# Fitting a nanobody to a PRC-barrel protein

The binder covers an exposed strand and the neighboring loops of a PRC-barrel domain-containing protein from Myxococcota. This surface offers backbone hydrogen bonds, a hydrophobic patch and charges of both signs. All structures and binding effects here are computed, and only experiments could confirm them.

Target sequence: MKQTSESLRGRTVIGSDGRLIGDITQLVIDDITWRIEAINVKLRKDVATHIGAGWSVFHAATVEIPTSKVQSVGDAVILAMTVDDLRQVLPDVTGPEPAVPLP

Starting nanobody: QVKLQQSGGGLVQPGGSLRLSCAASESGFRRYNMGWYRQAPGNQRELVATIYPGGETDYADSVKGRFTISRDNAKNTVYLQMNNLEPGDTAVYYCNLLLLSISSRNLNYWGQGTQVTVSS

Predicted complex (target, then binder):
């Protein structure tokens, strides 16, 4: 089924566990193959907090998710991943409040 | 390795304005979550403003309506326009670059910090 980029922007993204993850903000396009490589998803605050557990200030992020992890596209986009799967594969950018980065 | 070079800041009277800049050395700037954080002595670092790759923005309640985050993707630079400054805005301001991805590299870098002092 064909979609336009504009019709996908703002589309709700749901994990395979049925949890709301966030909304699509951008499509990431490979400019050699011209294929859509990933969706960029602005995380819901509660999901961002869960994924970034331990960061007192972490609550504003997008995540690039490859289209190979998209199970279906309908009224919502369904991932072949749970929220816990996302947490496990993303790097630990979390922890105690960040120290001042020094030279 | 990404480097974030901050500029702007300084001493200003209450009600004044300042613009902070943060230039990134990395290509692909359009993909990054860029944010401004601040830290006053004795306090935890707090989020001030963020701008997402798609251009959407979010602000802390304490600065909403007074501060504006923007980005110039051609210059790999993010800005924080700070208007109607108050003594409570006194802090060291840090820019942050964040890229989270399931299938590619992930980035989390901080600028060196710039002092903003609001004092009569």
């Amino acid at each position: 089924m064909k979609q336009t980029s504009e019709s996908l922007r703002g589309r709700t993204v749901i994990g395979s566990d049925g949890r709301l993850i966030g909304d699509i903000t951008q499509l990431v396009i490979d400019d050699i193959t011209w294929r859509i490589e990933a969706i960029n998803v602005k995380l819901r605050k509660d999901v961002a907090t869960h994924i970034g557990a331990g960061w007192s200030v972490f609550h504003a992020a997008t995540v690039e998710i490859p289209t190979s992890k998209v199970q279906s596209v309908g009224d919502a986009v369904i991932l072949a991943m749970t929220v816990d799967d996302l947490r496990q594969v993303l790097p630990d950018v979390t922890g105690p409040e960040p120290a001042v980065p020094l030279p | 390795q990404v480097k974030l070079q901050q500029s702007g800041g300084g001493l200003v009277q209450p009600g004044g304005s300042l613009r902070l800049s943060c230039a990134a050395s990395e290509s692909g700037f359009r993909r990054y979550n860029m944010g401004w954080y601040r830290q006053a002595p004795g306090n935890q670092r707090e989020l001030v403003a963020t701008i997402y790759p798609g251009g959407e923005t979010d602000y802390a309640d304490s600065v909403k309506g007074r501060f504006t985050i923007s980005r110039d993707n051609a210059k790999n630079t993010v800005y924080l326009q700070m208007n109607n400054l108050e003594p409570g805005d006194t802090a060291v301001y840090y820019c942050n670059l964040l890229l989270l991805s399931i299938s590619s590299r992930n980035l989390n870098y901080w600028g060196q910090g710039t002092q903003v002092t609001v004092s009569s």

Numbering is sequential along each chain, with no antibody scheme. Residues belong to the binder unless marked as the target's, and CDR1 to CDR3 are its binding loops. Each variant is built on and compared with the reference, the best design so far.

## Variant 1

Thr50 in CDR2 rests on target Ala60, and Asn106 in CDR3 on target Pro91. Should Thr50Ser with Asn106Glu be a priority to make?

Prediction: No, binding falls, and the reference stays. Glu106 still meets target Pro91, but the binder shifts and Ser50 lies against target Trp55. Losing threonine's methyl may contribute, though the substitutions are not tested apart.

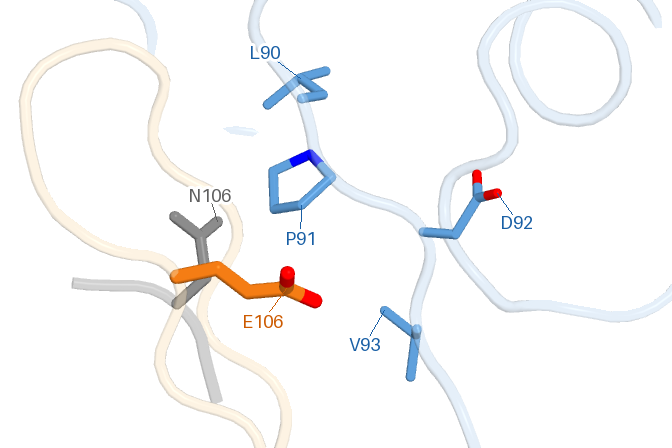
Asn106Glu near target Pro91 and Val93, with the old side chain gray, the new one orange and target residues blue. Only one of the repeated predictions is pictured each time, with dashes for its possible hydrogen bonds; the text counts only contacts that most of the models share.

## Variant 2

Tyr52 in CDR2 spans target Lys42, Ala60, Ala61 and Thr62, while Ser103 in CDR3 touches target Pro66. Is there reason to worry about Tyr52Leu with Ser103Asn?

Prediction: No, binding seems about the same, and the reference stays. Leu52 reaches only target Lys42 and Ala60, and Asn103 keeps target Pro66. In the shifted pose, a new hydrogen bond from Ser101 to target Glu64 may offset the lost packing.

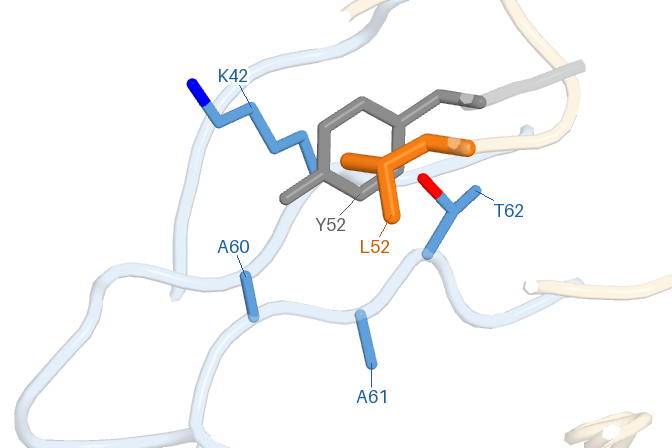
Tyr52Leu beside target Lys42, Ala60, Ala61 and Thr62.

## Variant 3

Gly54 in CDR2 grazes target Gln26. In CDR3, Ile102 bonds backbone to backbone with target Glu64 and sits among target Val63, Ile65, Pro66, Leu86, Val89 and Leu90; Arg105 has no steady partner. Do Gly54Asn, Ile102Val and Arg105Thr impair binding?

Prediction: No, binding improves, and this becomes the reference. Asn54 packs against target Gln26. Val102 keeps the backbone bond and nestles against target Ile65, Pro66, Met81 and Val89. A polar side chain beside glutamine and a compact one in the hydrophobic patch plausibly fit well, but the credit cannot be divided.

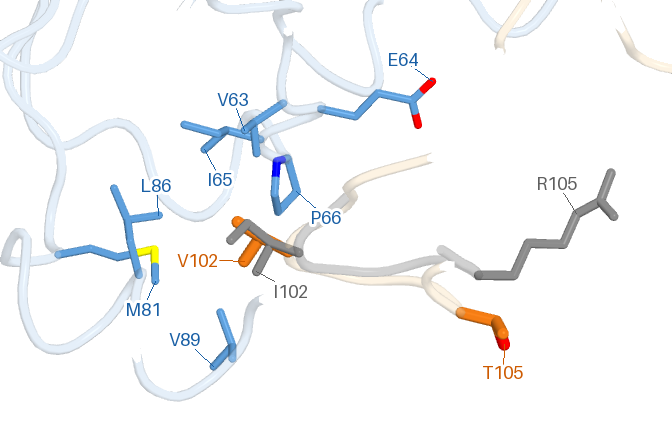
Ile102Val and Arg105Thr, with target Glu64, Ile65, Pro66, Met81 and Val89.

## Variant 4

Asn54 leans on target Gln26. In CDR3, Leu99 and Ser101 skim target Glu64, Ser101 also skims target Leu90, and Tyr109 has no lasting contact. Do Asn54Gln, Leu99Lys, Ser101Asn and Tyr109Leu hurt binding?

Prediction: Yes, binding suffers, so the reference holds. Gln54 moves to target Thr25 and Asn101 meets target Glu64, while Leu109 stays unengaged. Lys99 finds no steady partner, suggesting that a nearby opposite charge does not guarantee a salt bridge.

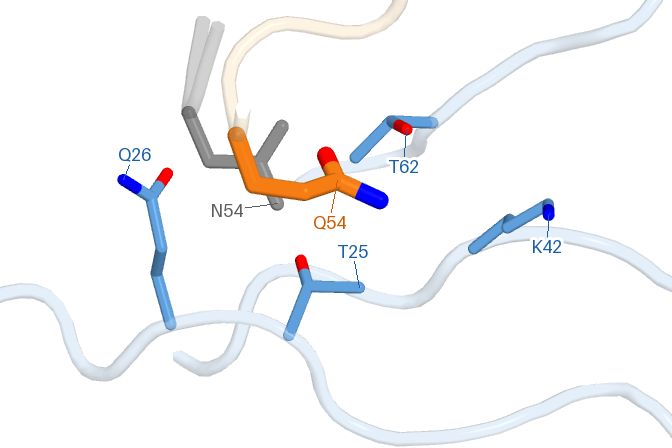
Asn54Gln near target Thr25 and Gln26.

## Variant 5

Asn33 in CDR1 touches target Ala61 and hydrogen-bonds to target Thr62. Pro53 grazes target Gln26 and Thr62, Glu56 forms a salt bridge with target Lys42, and Ser101 lies near target Glu64. Do Asn33Ser, Pro53Ile, Glu56Gly and Ser101Asp deserve priority?

Prediction: No, binding falls sharply, and the set is dropped. The model cannot place the binder reliably. Removing a salt bridge, shortening a hydrogen-bonding side chain and putting one acid near another could each cost something.

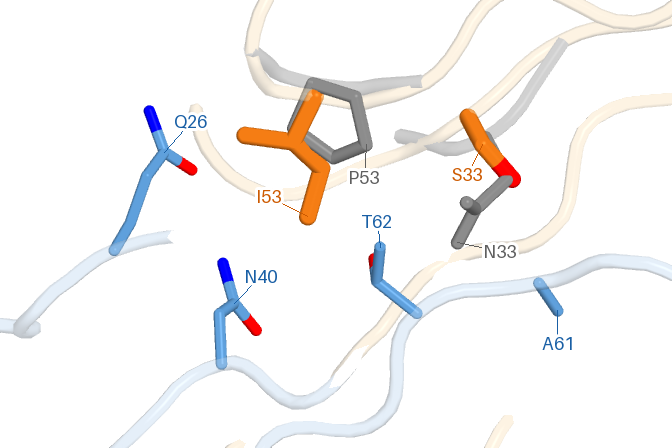
Asn33Ser and Pro53Ile laid onto the reference pose, near target Gln26, Ala61 and Thr62.

## Variant 6

Asn54 contacts target Gln26, Val102 occupies the hydrophobic patch, and Asn108 in CDR3 has no steady partner. Might Asn54Gly, Val102Ile and Asn108Ser spoil binding?

Prediction: Yes, binding worsens, and the reference remains. Gly54 bonds to target Gln26 through its backbone, Ile102 adds target Leu86, and Ser108 brushes target Val93 and Gly95. Undoing the earlier changes at 54 and 102 hints that at least one helps, although Asn108Ser clouds the comparison.

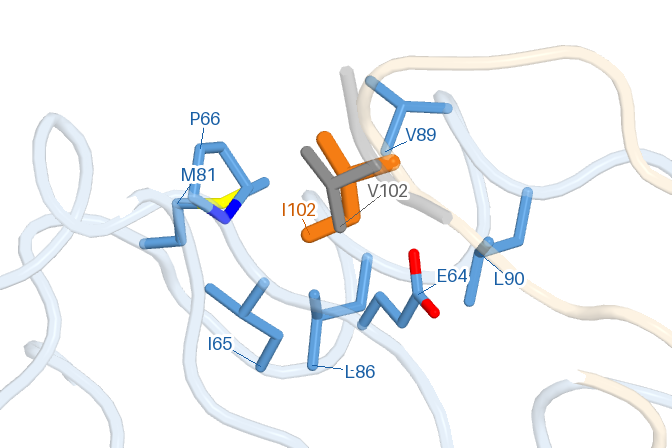
Val102Ile among target Ile65, Pro66, Met81, Leu86 and Val89.

## Variant 7

Glu56 pairs with target Lys42, Val102 sits in the patch, Asn106 touches target Pro91, and Asn108 is free. Do Glu56Lys, Val102Trp, Asn106Ile and Asn108Arg impair binding?

Prediction: Yes, severely, and none is kept. Lys56 loses the salt bridge, and the binder shifts. Trp102 keeps its backbone bond but leaves target Ile65 and extends to target Lys69 and Asp85. Ile106 stays on target Pro91, and Arg108 skims target Val93 and Pro98. Charge repulsion and an oversized ring are likely culprits.

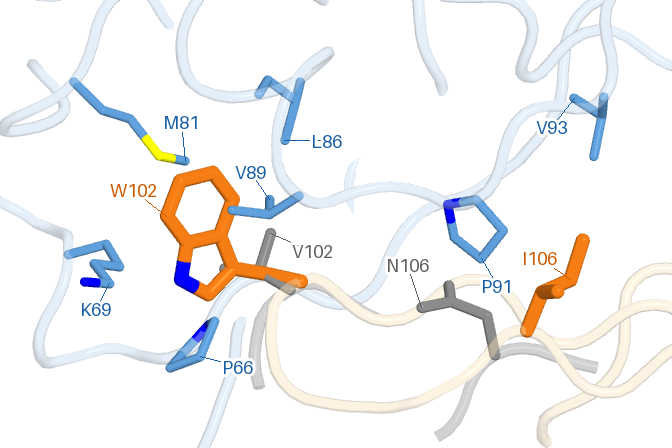
Val102Trp and Asn106Ile, with target Pro66, Lys69, Met81 and Pro91.

## Variant 8

Arg31 in CDR1 forms a salt bridge with target Glu64. Tyr52 covers target Lys42 and Ala60 to Thr62, Val102 fills the patch, and Asn108 is free. Do Arg31Tyr, Tyr52Asn, Val102Ala and Asn108Ser hurt binding?

Prediction: Yes, badly, and the reference stands. No dependable pose emerges. Giving up a charge pair and hydrophobic bulk together probably leaves too little grip.

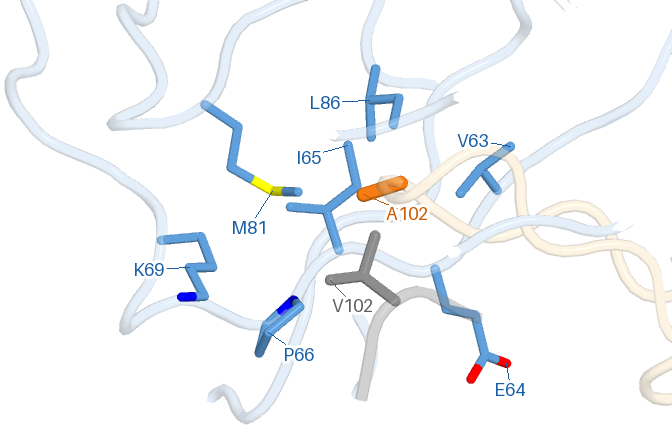
Val102Ala laid onto the reference pose, near target Ile65, Pro66 and Met81.

## Variant 9

Asn33 hydrogen-bonds to target Thr62. Leu100 in CDR3 packs against target Val63 and Pro91 and pairs its backbone with target Glu64. Should Asn33Leu with Leu100Asn be made first?

Prediction: No, binding drops, and the pair is set aside. Leu33 touches target Ala61, but its side chain cannot hydrogen-bond. Asn100 keeps the backbone pairing, bonds to the backbone of target Thr62 and trades target Pro91 for Leu90. Each position probably prefers its original polarity.

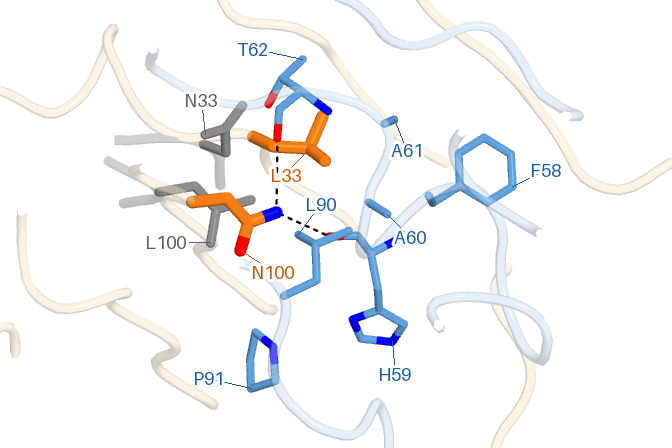
Leu100Asn and Asn33Leu near target Ala61, Thr62, Leu90 and Pro91.

## Variant 10

Leu100 and Asn106 both rest on target Pro91. Should we worry about Leu100Val with Asn106Gly?

Prediction: Yes, binding weakens, so the reference is unchanged. Val100 holds target Val63 and Glu64 but no longer reaches target Pro91, which Gly106 only brushes. The pose shifts, perhaps because both residues now offer less surface.

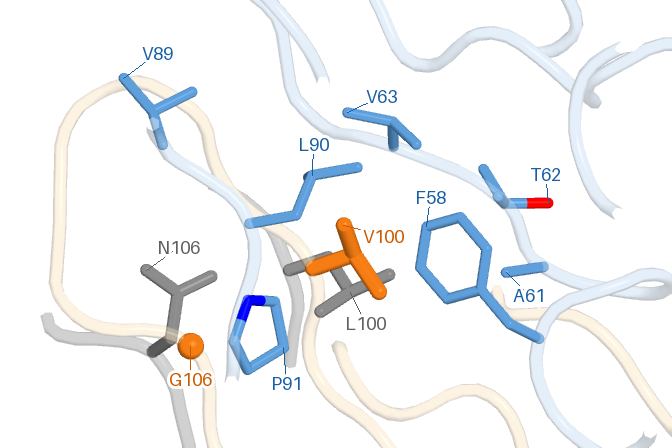
Leu100Val and Asn106Gly near target Val63 and Pro91.

## Variant 11

Arg31 pairs with target Glu64, and Asn33 sits against target Ala61 and Thr62. Do Arg31His and Asn33Tyr impair binding?

Prediction: Yes, greatly, and neither is carried forward. The binder's placement becomes uncertain. Histidine is shorter than arginine and mostly neutral, and tyrosine may be too bulky so close to the target strand.

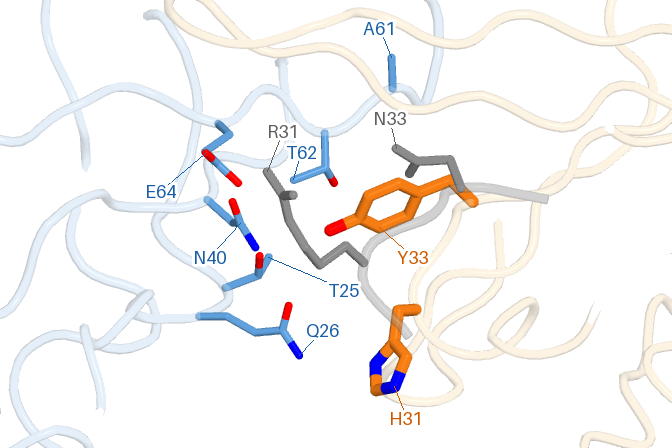
Asn33Tyr and Arg31His, with target Ala61, Thr62 and Glu64.

## Variant 12

Asn54 lies against target Gln26, and Ser103 against target Pro66. Do Asn54Leu and Ser103Val hurt binding?

Prediction: Yes, by a wide margin, and the reference stays. Both residues keep their partners, and Ser101 even gains a hydrogen bond to target Glu64, so the contacts do not explain the loss. One or both positions may prefer a polar side chain.

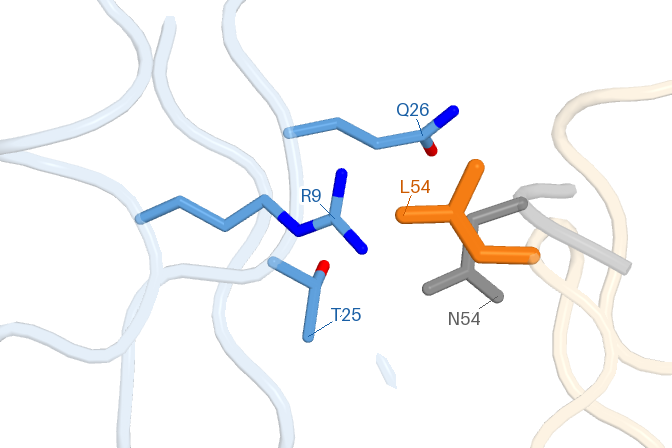
Asn54Leu near target Thr25 and Gln26.

## Variant 13

Arg31, Leu99, Leu100 and Ser101 gather around target Glu64, with Leu100 also on target Val63 and Pro91. Are Arg31Tyr, Leu99Val, Leu100Tyr and Ser101Arg worth prioritizing?

Prediction: No, binding falls steeply, and all are discarded. The model finds no trustworthy arrangement. Besides the removal of Arg31's charge, larger side chains at 100 and 101 may obstruct the backbone pairing.

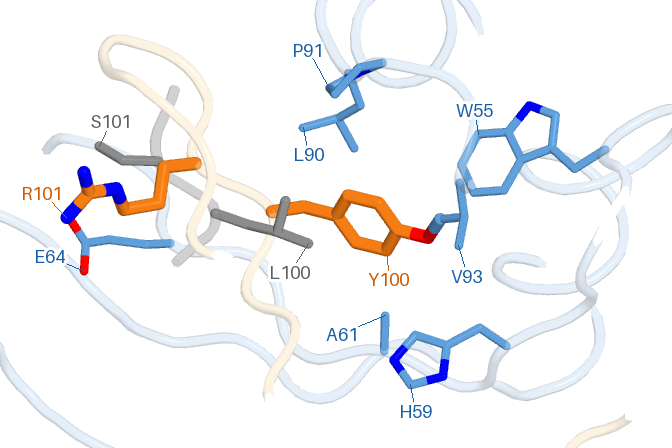
Leu100Tyr and Ser101Arg near target Glu64, Leu90 and Pro91.

## Variant 14

Asn33 bonds to target Thr62, Leu98 in CDR3 touches target Val93, and Leu100 and Val102 grip the strand around target Glu64. Could Asn33Asp, Leu98Asn, Leu100Phe and Val102Thr wreck binding?

Prediction: Yes, binding is much worse, and the reference holds. The pose is too uncertain to interpret. Polar groups at 98 and 102 would face hydrophobic surfaces, though the new charge or ring could also be responsible.

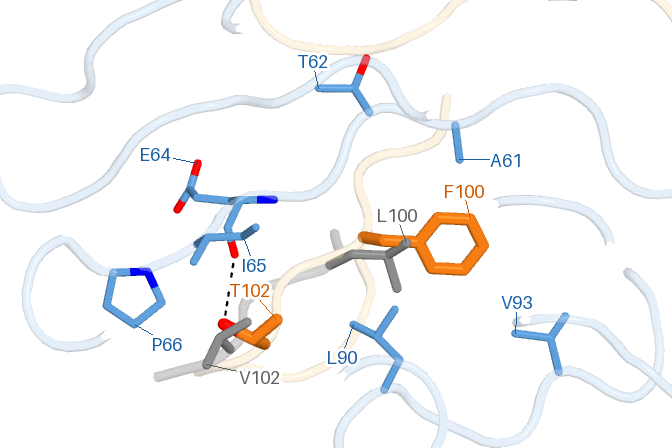
Leu100Phe and Val102Thr near target Glu64, Ile65, Pro66 and Leu90.

## Variant 15

Phe29 in CDR1 has no steady target contact, and Leu99 grazes target Glu64. Do Phe29Leu and Leu99His impair binding?

Prediction: No, binding improves, making this the reference. Leu29 stays unengaged, and His99 only skims target Glu64. The binder shifts: Asn54 gains target Thr25, while Arg31 loses its salt bridge and Asn33 its bond to the side chain of target Thr62. These contacts do not account for the gain.

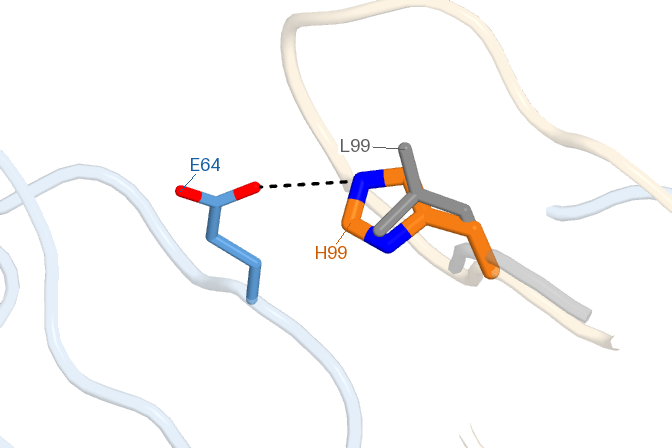
Leu99His beside target Glu64.

## Variant 16

Met34 in CDR1 has no lasting target contact. His99 skims target Glu64, Asn106 rests on target Pro91, and Asn108 now brushes target Val93 and Thr94. Do Met34Ser, His99Leu, Asn106Ala and Asn108Glu hurt binding?

Prediction: No, they help, and this becomes the reference. Ser34 remains unengaged, Leu99 packs against target Glu64, and Ala106 keeps target Pro91. Glu108 hydrogen-bonds to target His59 and lies on target Val93. As the pose shifts, Arg31 regains its salt bridge, and framework residues Tyr37 and Arg45 engage target Phe58 and Val57, respectively. A firmer hold on this target loop may explain the gain, though no substitution is isolated.

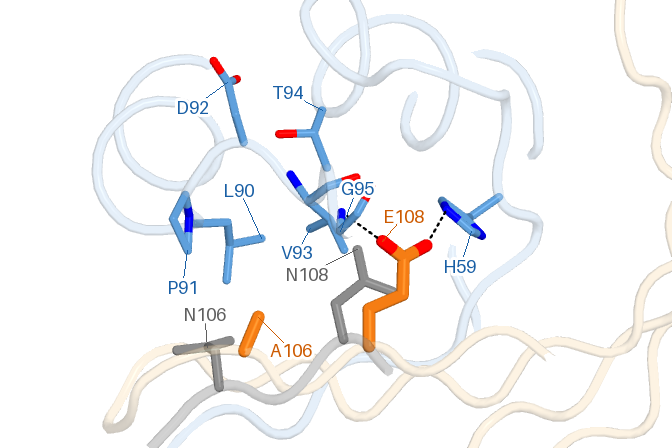
Asn108Glu and Asn106Ala near target His59, Pro91 and Val93.

## The best design

Variant 16 is the best overall, with a confidently modelled interface and far better predicted binding than the start. It carries Phe29Leu, Met34Ser, Gly54Asn, Ile102Val, Arg105Thr, Asn106Ala and Asn108Glu.

Final sequence: QVKLQQSGGGLVQPGGSLRLSCAASESGLRRYNSGWYRQAPGNQRELVATIYPNGETDYADSVKGRFTISRDNAKNTVYLQMNNLEPGDTAVYYCNLLLLSVSSTALEYWGQGTQVTVSS

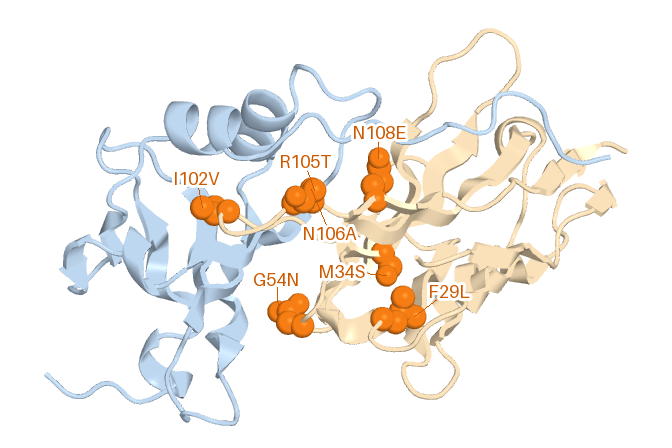
The final complex, with the target pale blue, the binder pale orange and side chains that differ from the start as orange spheres.

## What this target wants

The predictions favor a CDR3 that pairs its backbone with target Glu64 through positions 100 and 102. Medium-sized aliphatic side chains suit both: leucine against target Val63 and Leu90, and valine against target Ile65, Pro66 and Met81. Leu98 covers target Val93, and alanine at 106 suffices for target Pro91.

Around this core, they favor Arg31 opposite target Glu64, Glu56 and Asp58 opposite target Lys42, and Glu108 by target His59. Small polar side chains suit positions 33, 54 and 103, specifically Asn33 at target Thr62, Asn54 at target Gln26 and Ser103 at target Pro66. Position 52 appears to accept tyrosine or leucine.

The predictions disfavor aromatic rings at 31, 100 or 102, replacing Asn33, removing the acid at 56, and pairing hydrophobic residues at 54 and 103. Because substitutions always come in groups here, each single-position preference remains an inference.